User: The target is [ribosomal protein bS18]-alanine N-acetyltransferase from Betaproteobacteria.

Target sequence: MQALAFAPMREEDLDWVSAREAELHAHPWSRGNFADSLASGYDAWVLTCDGVSAGYAIVMNVLDEAHLLDIGIVAALQGRGLAMRFLDWLAEGAKARGACDFYLEVRPSNAAALRLYARSGFVEIGRRRGYYPAADGREDAIVMRRTL

Starting binder, the first template: GKTEAEKEEEIFKKLALALKEILEKKPSISEAKKEFLVVFRKFLIIHLPDAEEEIILEKLRERLREAGIPEGYIEEIVEEVIKEVFGR

Advisor: All structures and binding outcomes here are computer predictions, not measurements.

User: Is p.Ile46Gly a gain-of-affinity mutation?

Advisor: No, predicted affinity falls sharply. Ile46, on the binder's second helix, rests against target Tyr103, Glu105 and Val143. Glycine only grazes Ile125 and Val143, and probably leaves a gap while loosening the helix.

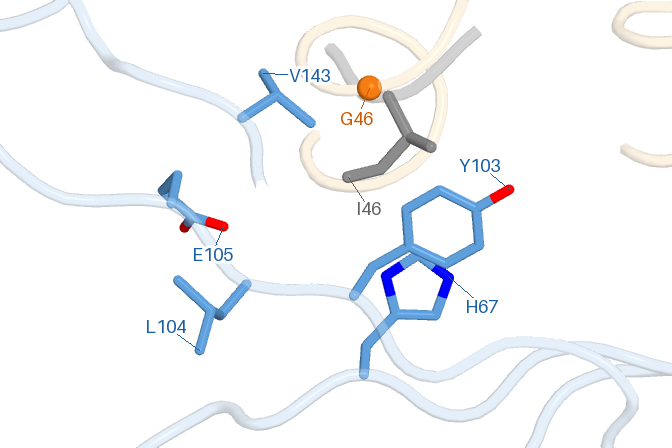
Here p.Ile46Gly appears near Tyr103, Glu105 and Val143, with the old side chain gray, the new residue orange and target residues blue. Only one of the repeated predictions is pictured each time, with dashes for its possible hydrogen bonds; the text goes by what most predictions agree on, which may be fewer bonds.

User: Is p.Ile45Glu an upgrade or a downgrade?

Advisor: Neither; a predicted sideways move. Binder Ile45 lies against target Glu105, Arg128 and Tyr131. Glutamate keeps touching Tyr131 and adds hydrogen bonds to it and Arg128, but repulsion from Glu105 may cancel the benefit.

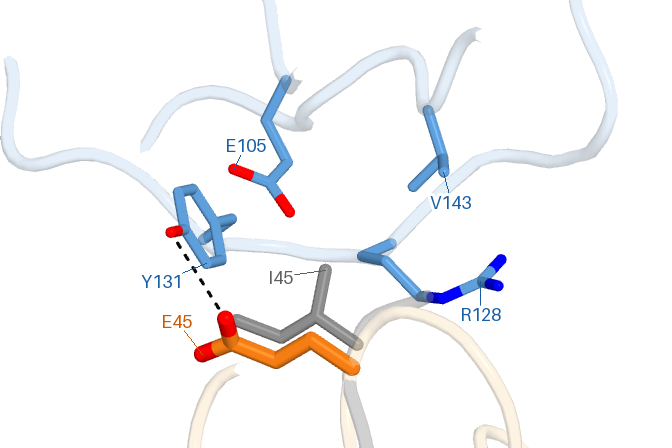
The view shows p.Ile45Glu with target Glu105, Arg128 and Tyr131.

User: Does p.His47Leu reduce affinity?

Advisor: Yes, predicted affinity drops steeply. Binder His47 hydrogen-bonds to target Glu65 and nestles against Tyr103. Leucine cannot make that bond, a possible cause, though the variant has no reliable placement to inspect.

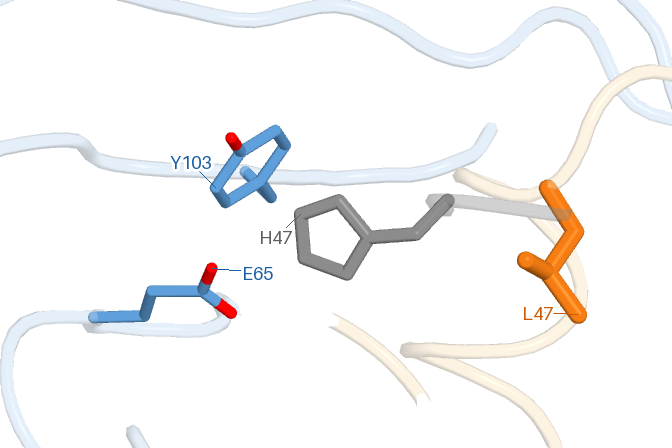
Target Glu65 and Tyr103 accompany p.His47Leu.

User: Is p.Phe43Trp a stronger or weaker binder than the template?

Advisor: About on par, as modelled. Binder Phe43 covers target Val62 and Glu65. Tryptophan meets Leu63 and Glu65 and hydrogen-bonds to Glu65 and His67, but binder Ile46 and His47 each lose a contact, perhaps offsetting this.

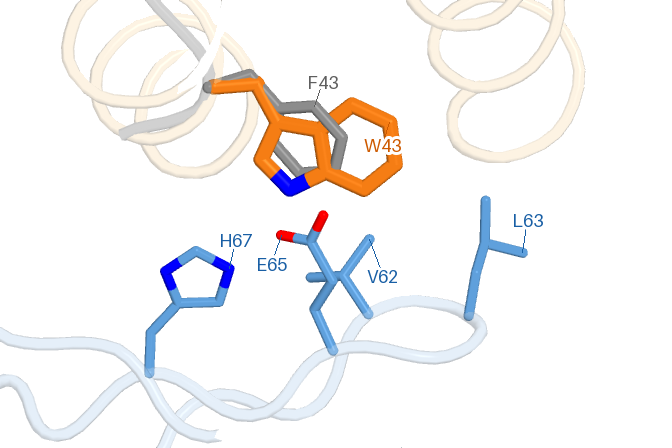
Target Val62, Leu63, Glu65 and His67 surround p.Phe43Trp.

User: Do p.Glu21Ile, p.Val39Ile and p.Arg41Leu together strengthen or weaken the complex?

Advisor: They greatly weaken the predicted complex. In the template, Glu21 brushes target Leu63, Val39 sits on Met60 and Val62, and Arg41 leans on Tyr131. The variant's placement is uncertain, and no single mutation can be blamed.

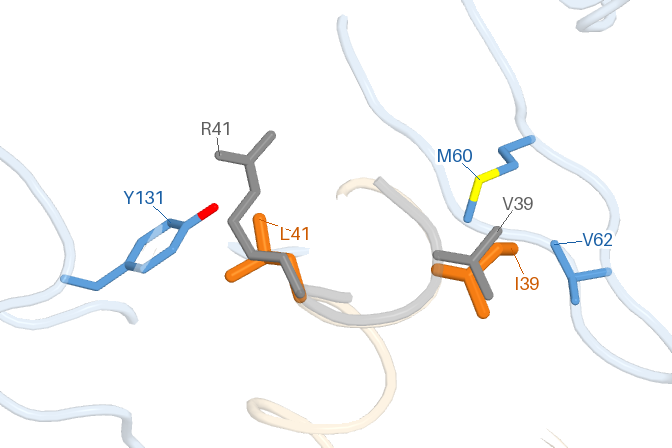
Overlaid on the earlier pose, p.Val39Ile and p.Arg41Leu appear with target Met60, Val62 and Tyr131.

User: Could p.Lys14Pro give a tighter hold?

Advisor: No, a much looser one is expected. Lys14, on the binder's first helix, touches target Leu63 and forms a salt bridge with Asp64. Proline keeps only the Leu63 contact and may also distort the helix.

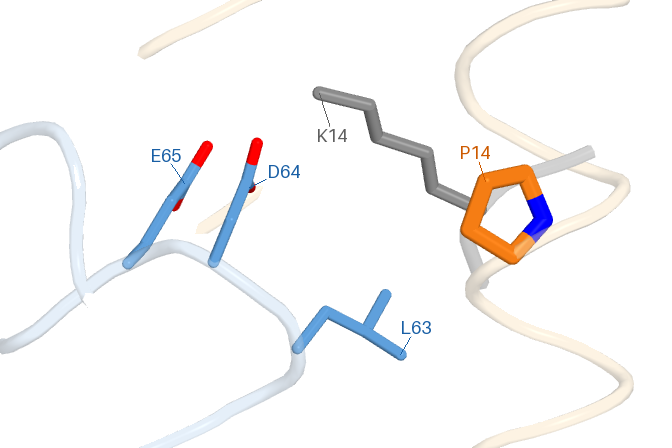
The view shows p.Lys14Pro with target Leu63, Asp64 and Glu65.

User: Do p.Phe43Lys, p.Ile45Gly and p.Pro49Leu together gain affinity?

Advisor: No, predicted affinity is essentially unchanged, though the binder repositions. Lys43 trades phenylalanine's packing for a salt bridge to target Glu65 and a hydrogen bond to Tyr103. Gly45 bonds backbone to backbone with Arg127, which Leu49 skims. These may compensate for lost contacts, including binder His47's bond to Glu65.

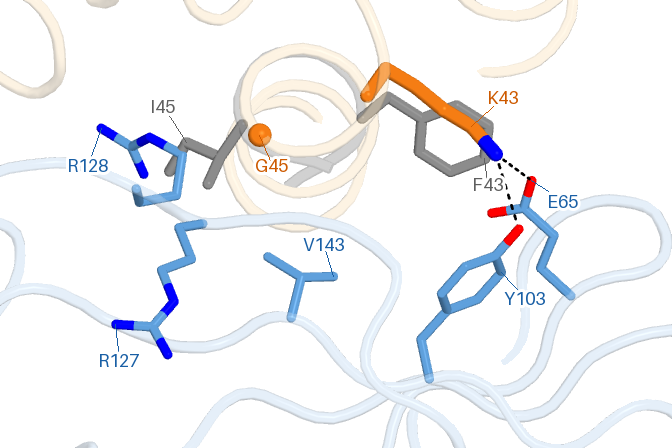
With the old binder overlaid on the new pose, p.Ile45Gly and p.Phe43Lys appear near target Glu65, Tyr103 and Arg127.

User: Is p.Arg41Gln an upgrade or a downgrade?

Advisor: A predicted upgrade, and it becomes the template. Binder Arg41 leans on target Tyr131, whereas glutamine has no consistent partner, so the contacts don't explain the gain.

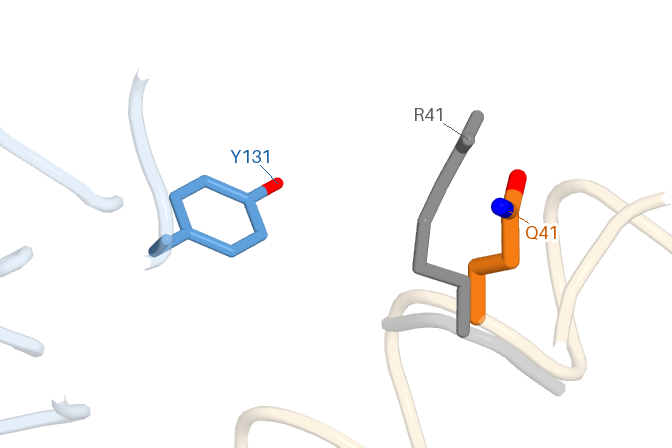
Target Tyr131 is drawn with p.Arg41Gln.

User: Does p.Pro49Leu reduce affinity?

Advisor: No, predicted affinity seems steady. In this template, proline in the binder's loop only grazes target Arg128, and leucine does likewise. The template stays.

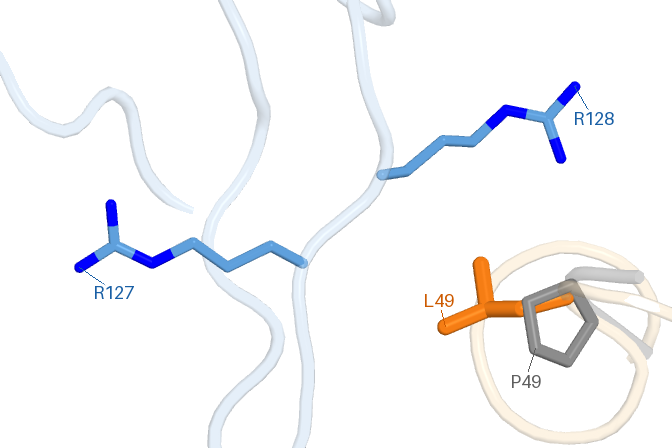
Target Arg127 and Arg128 accompany p.Pro49Leu.

User: Is the variant with p.Lys26Asn, p.Lys42Ile and p.His47Asp stronger or weaker?

Advisor: Predicted to be far weaker, and it sits differently. Asn26 gains a hydrogen bond to target Ser40. However, Ile42 meets only Tyr103, giving up lysine's salt bridge to Glu105 and packing on Met60 and Leu69. Asp47 loses histidine's contacts and might be repelled by Glu65. Their separate effects are unresolved.

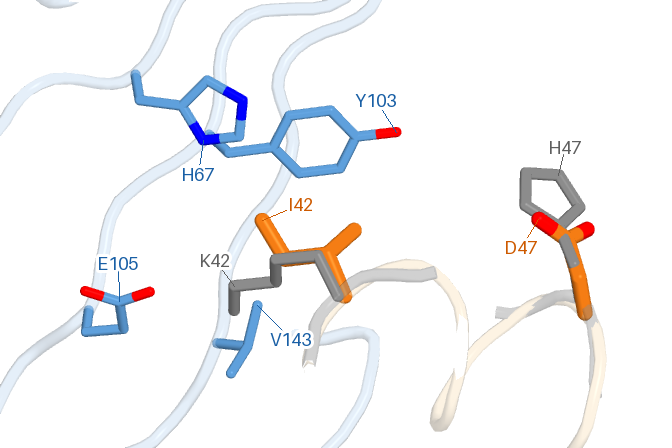
With the old binder overlaid on the new pose, p.Lys42Ile and p.His47Asp appear with target His67, Tyr103 and Glu105.

User: Does p.Glu35Asn strengthen or weaken the complex?

Advisor: It strengthens the modelled complex and joins the template. Binder Glu35 rests only on target Ser40. The shorter, neutral asparagine keeps that contact and also touches and hydrogen-bonds to Tyr42, a plausible source of the gain.

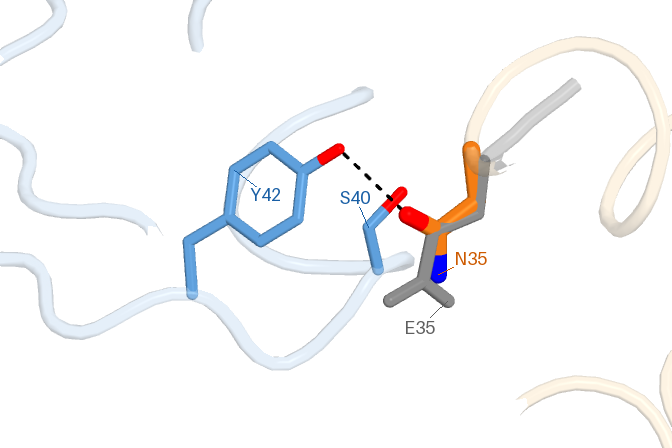
The view shows p.Glu35Asn with target Ser40 and Tyr42.

User: Could p.Lys42His, p.Ala51Val and p.Arg63His together tighten the hold?

Advisor: Yes, a tighter hold is predicted, and all three enter the template. Binder His42 keeps lysine's packing on target Met60 and Leu69, drops His67 and Tyr131, and replaces the Glu105 salt bridge with a hydrogen bond. Binder Asn35 adds a backbone bond to target Tyr42. Binder positions 51 and 63 make no lasting contact, but credit cannot go to His42 alone.

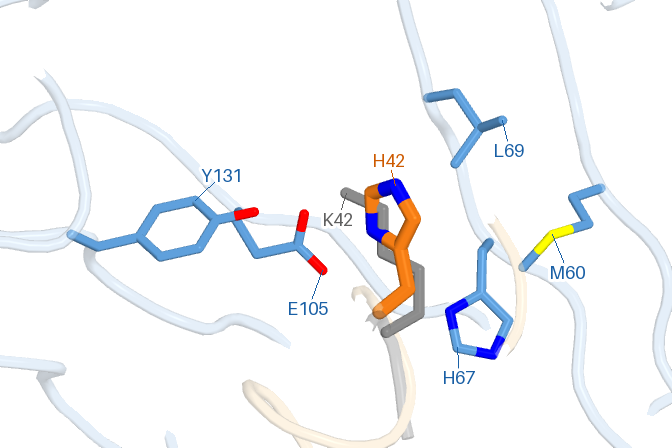
Target Met60, His67, Leu69, Glu105 and Tyr131 surround p.Lys42His.

User: Is p.Ile45Gly alone a gain-of-affinity mutation?

Advisor: No, predicted affinity plunges. Isoleucine's packing on target Glu105, Arg128 and Tyr131 and its backbone bond to Arg128 dwindle to a faint Arg128 contact. This arrangement seems to need a side chain here; glycine was tolerated earlier with other mutations and a different pose.

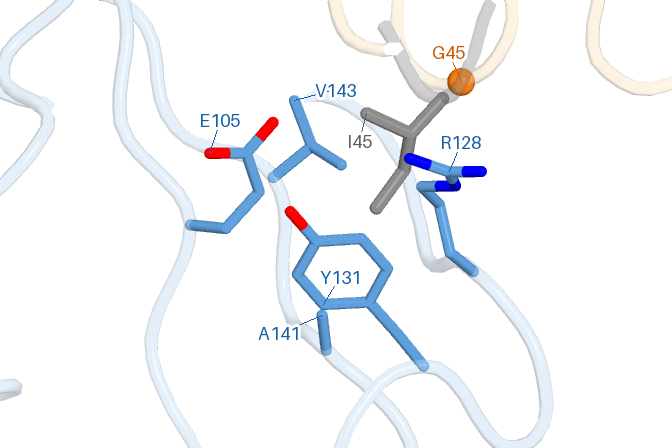
The view shows p.Ile45Gly with target Glu105, Arg128 and Tyr131.

User: Is p.Val39Met an upgrade or a downgrade?

Advisor: Neither, by prediction, so valine stays. Both residues lie against target Met60 and Val62, a hydrophobic patch that apparently accepts either.

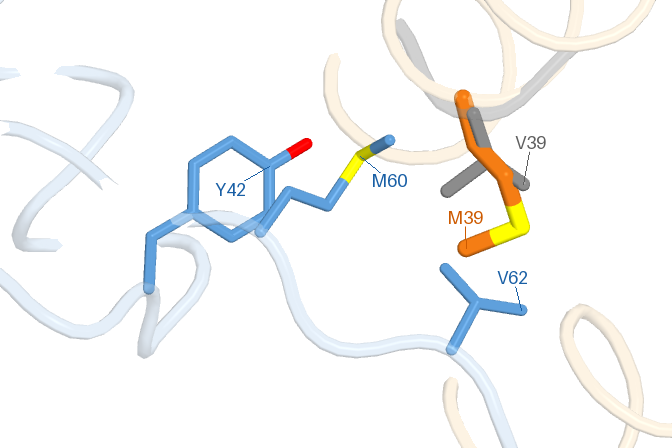
Target Tyr42, Met60 and Val62 accompany p.Val39Met.

User: Does p.His47Phe reduce affinity?

Advisor: Yes, a large decrease is predicted. The binder shifts, and phenylalanine keeps neither target Glu65 nor Tyr103 as a partner. Like leucine and aspartate, it lacks histidine's hydrogen-bond donor, suggesting that a ring alone is insufficient.

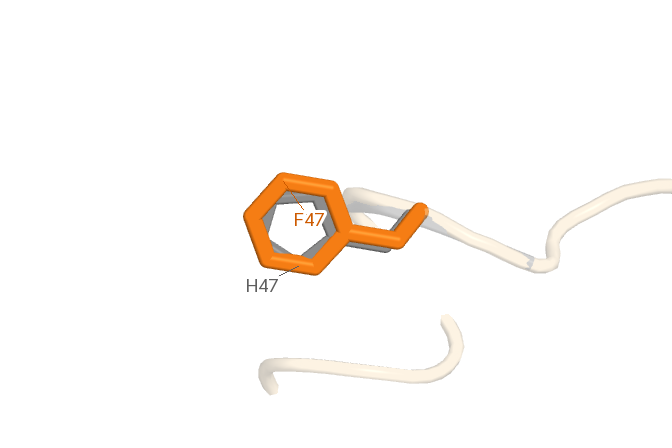
With the old binder overlaid on the new pose, p.His47Phe has no target residue close enough to draw.

User: Is p.Phe43Arg stronger or weaker than the template?

Advisor: Much weaker, as computed. Arginine exchanges the ring's packing on target Val62, Glu65 and His67 for a salt bridge to Glu65. The binder moves, and its Lys34 loses target Asp36 while its Asn35 loses packing on Ser40.

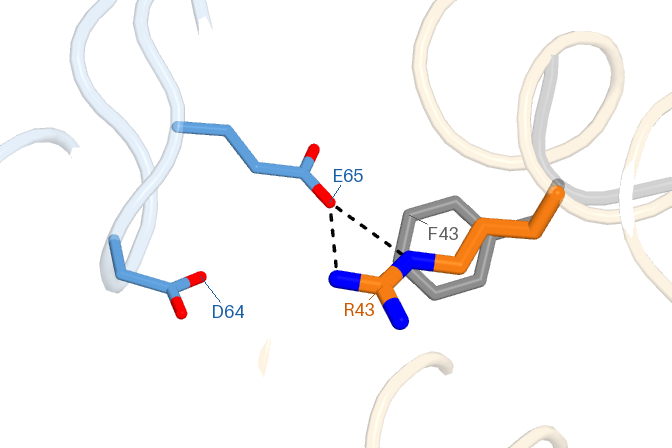
With the old binder overlaid on the new pose, p.Phe43Arg appears near target Asp64 and Glu65.

User: Does p.His42Asn strengthen or weaken the complex?

Advisor: It markedly weakens the predicted complex. Histidine's packing on target Met60 and Leu69 and its bond to Glu105 give way to glancing contacts in a shifted pose. Asparagine is probably too short to serve both roles, as lysine and histidine do.

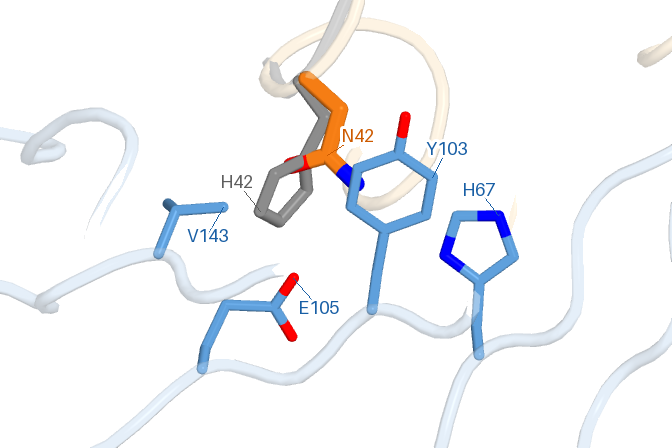
With the old binder overlaid on the new pose, p.His42Asn appears near target His67, Tyr103, Glu105 and Val143.

User: Could p.Ile45His give a tighter hold?

Advisor: No, a looser hold is expected. Histidine retains target Tyr131 and the backbone bond to Arg128, but loses packing on Glu105 and Arg128. Glutamate may have offset similar losses with its Tyr131 hydrogen bond, which histidine does not make.

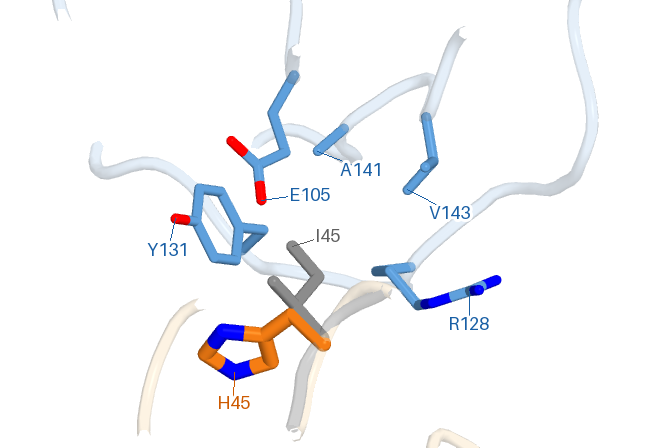
Target Glu105, Arg128 and Tyr131 surround p.Ile45His.

User: Is p.Phe43Lys alone a gain-of-affinity mutation?

Advisor: No, predicted affinity falls heavily. As with arginine, a salt bridge to target Glu65 replaces the ring's packing, and the binder slips, breaking its Lys34 bridge to Asp36. Lysine's earlier tolerance may have depended on the accompanying mutations or that template.

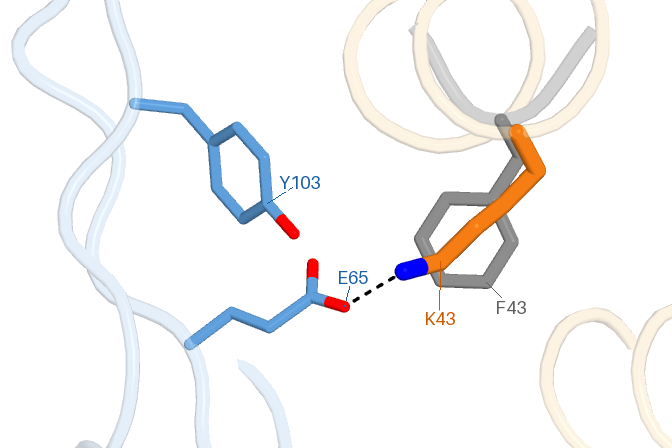
With the old binder overlaid on the new pose, p.Phe43Lys appears near target Glu65 and Tyr103.

User: Which design is best overall, and what does this target want?

Advisor: The best carries p.Glu35Asn, p.Arg41Gln, p.Lys42His, p.Ala51Val and p.Arg63His, and is predicted to bind far better than the start.

Final sequence: GKTEAEKEEEIFKKLALALKEILEKKPSISEAKKNFLVVFQHFLIIHLPDVEEEIILEKLREHLREAGIPEGYIEEIVEEVIKEVFGR

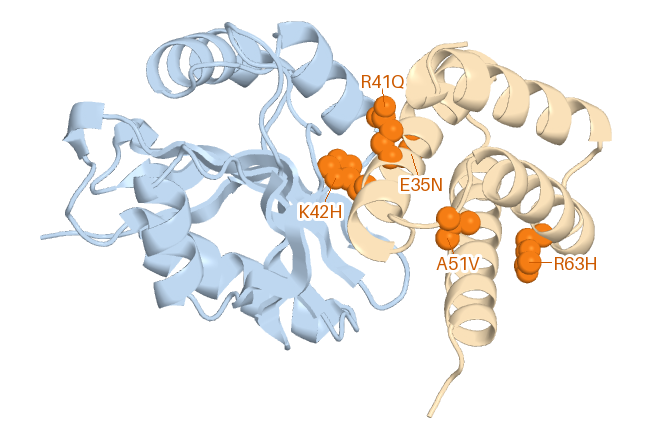
The final complex shows the target in pale blue, the binder in pale orange and changed side chains as orange spheres.

The predictions favor a second helix that mixes packing with well-placed hydrogen bonds. For packing, they favor valine or methionine at binder position 39 against target Met60 and Val62, an aromatic ring at 43 near Glu65, Ile45 against Arg128 and Tyr131 (glutamate is tolerated), and Ile46 against Tyr103 and Val143.

For polar contacts, they favor binder Asn35 facing target Tyr42, histidine or lysine at 42 reaching Glu105, and His47 bonding to Glu65. Binder Lys14 and Lys34 pair with target Asp64 and Asp36. Glutamine is preferred over arginine at 41, while 49 accepts proline or leucine.

They disfavor proline at 14, asparagine at 42, histidine at 45, replacing His47, and, as single mutations, glycine at 45 or 46 or a positive side chain at 43.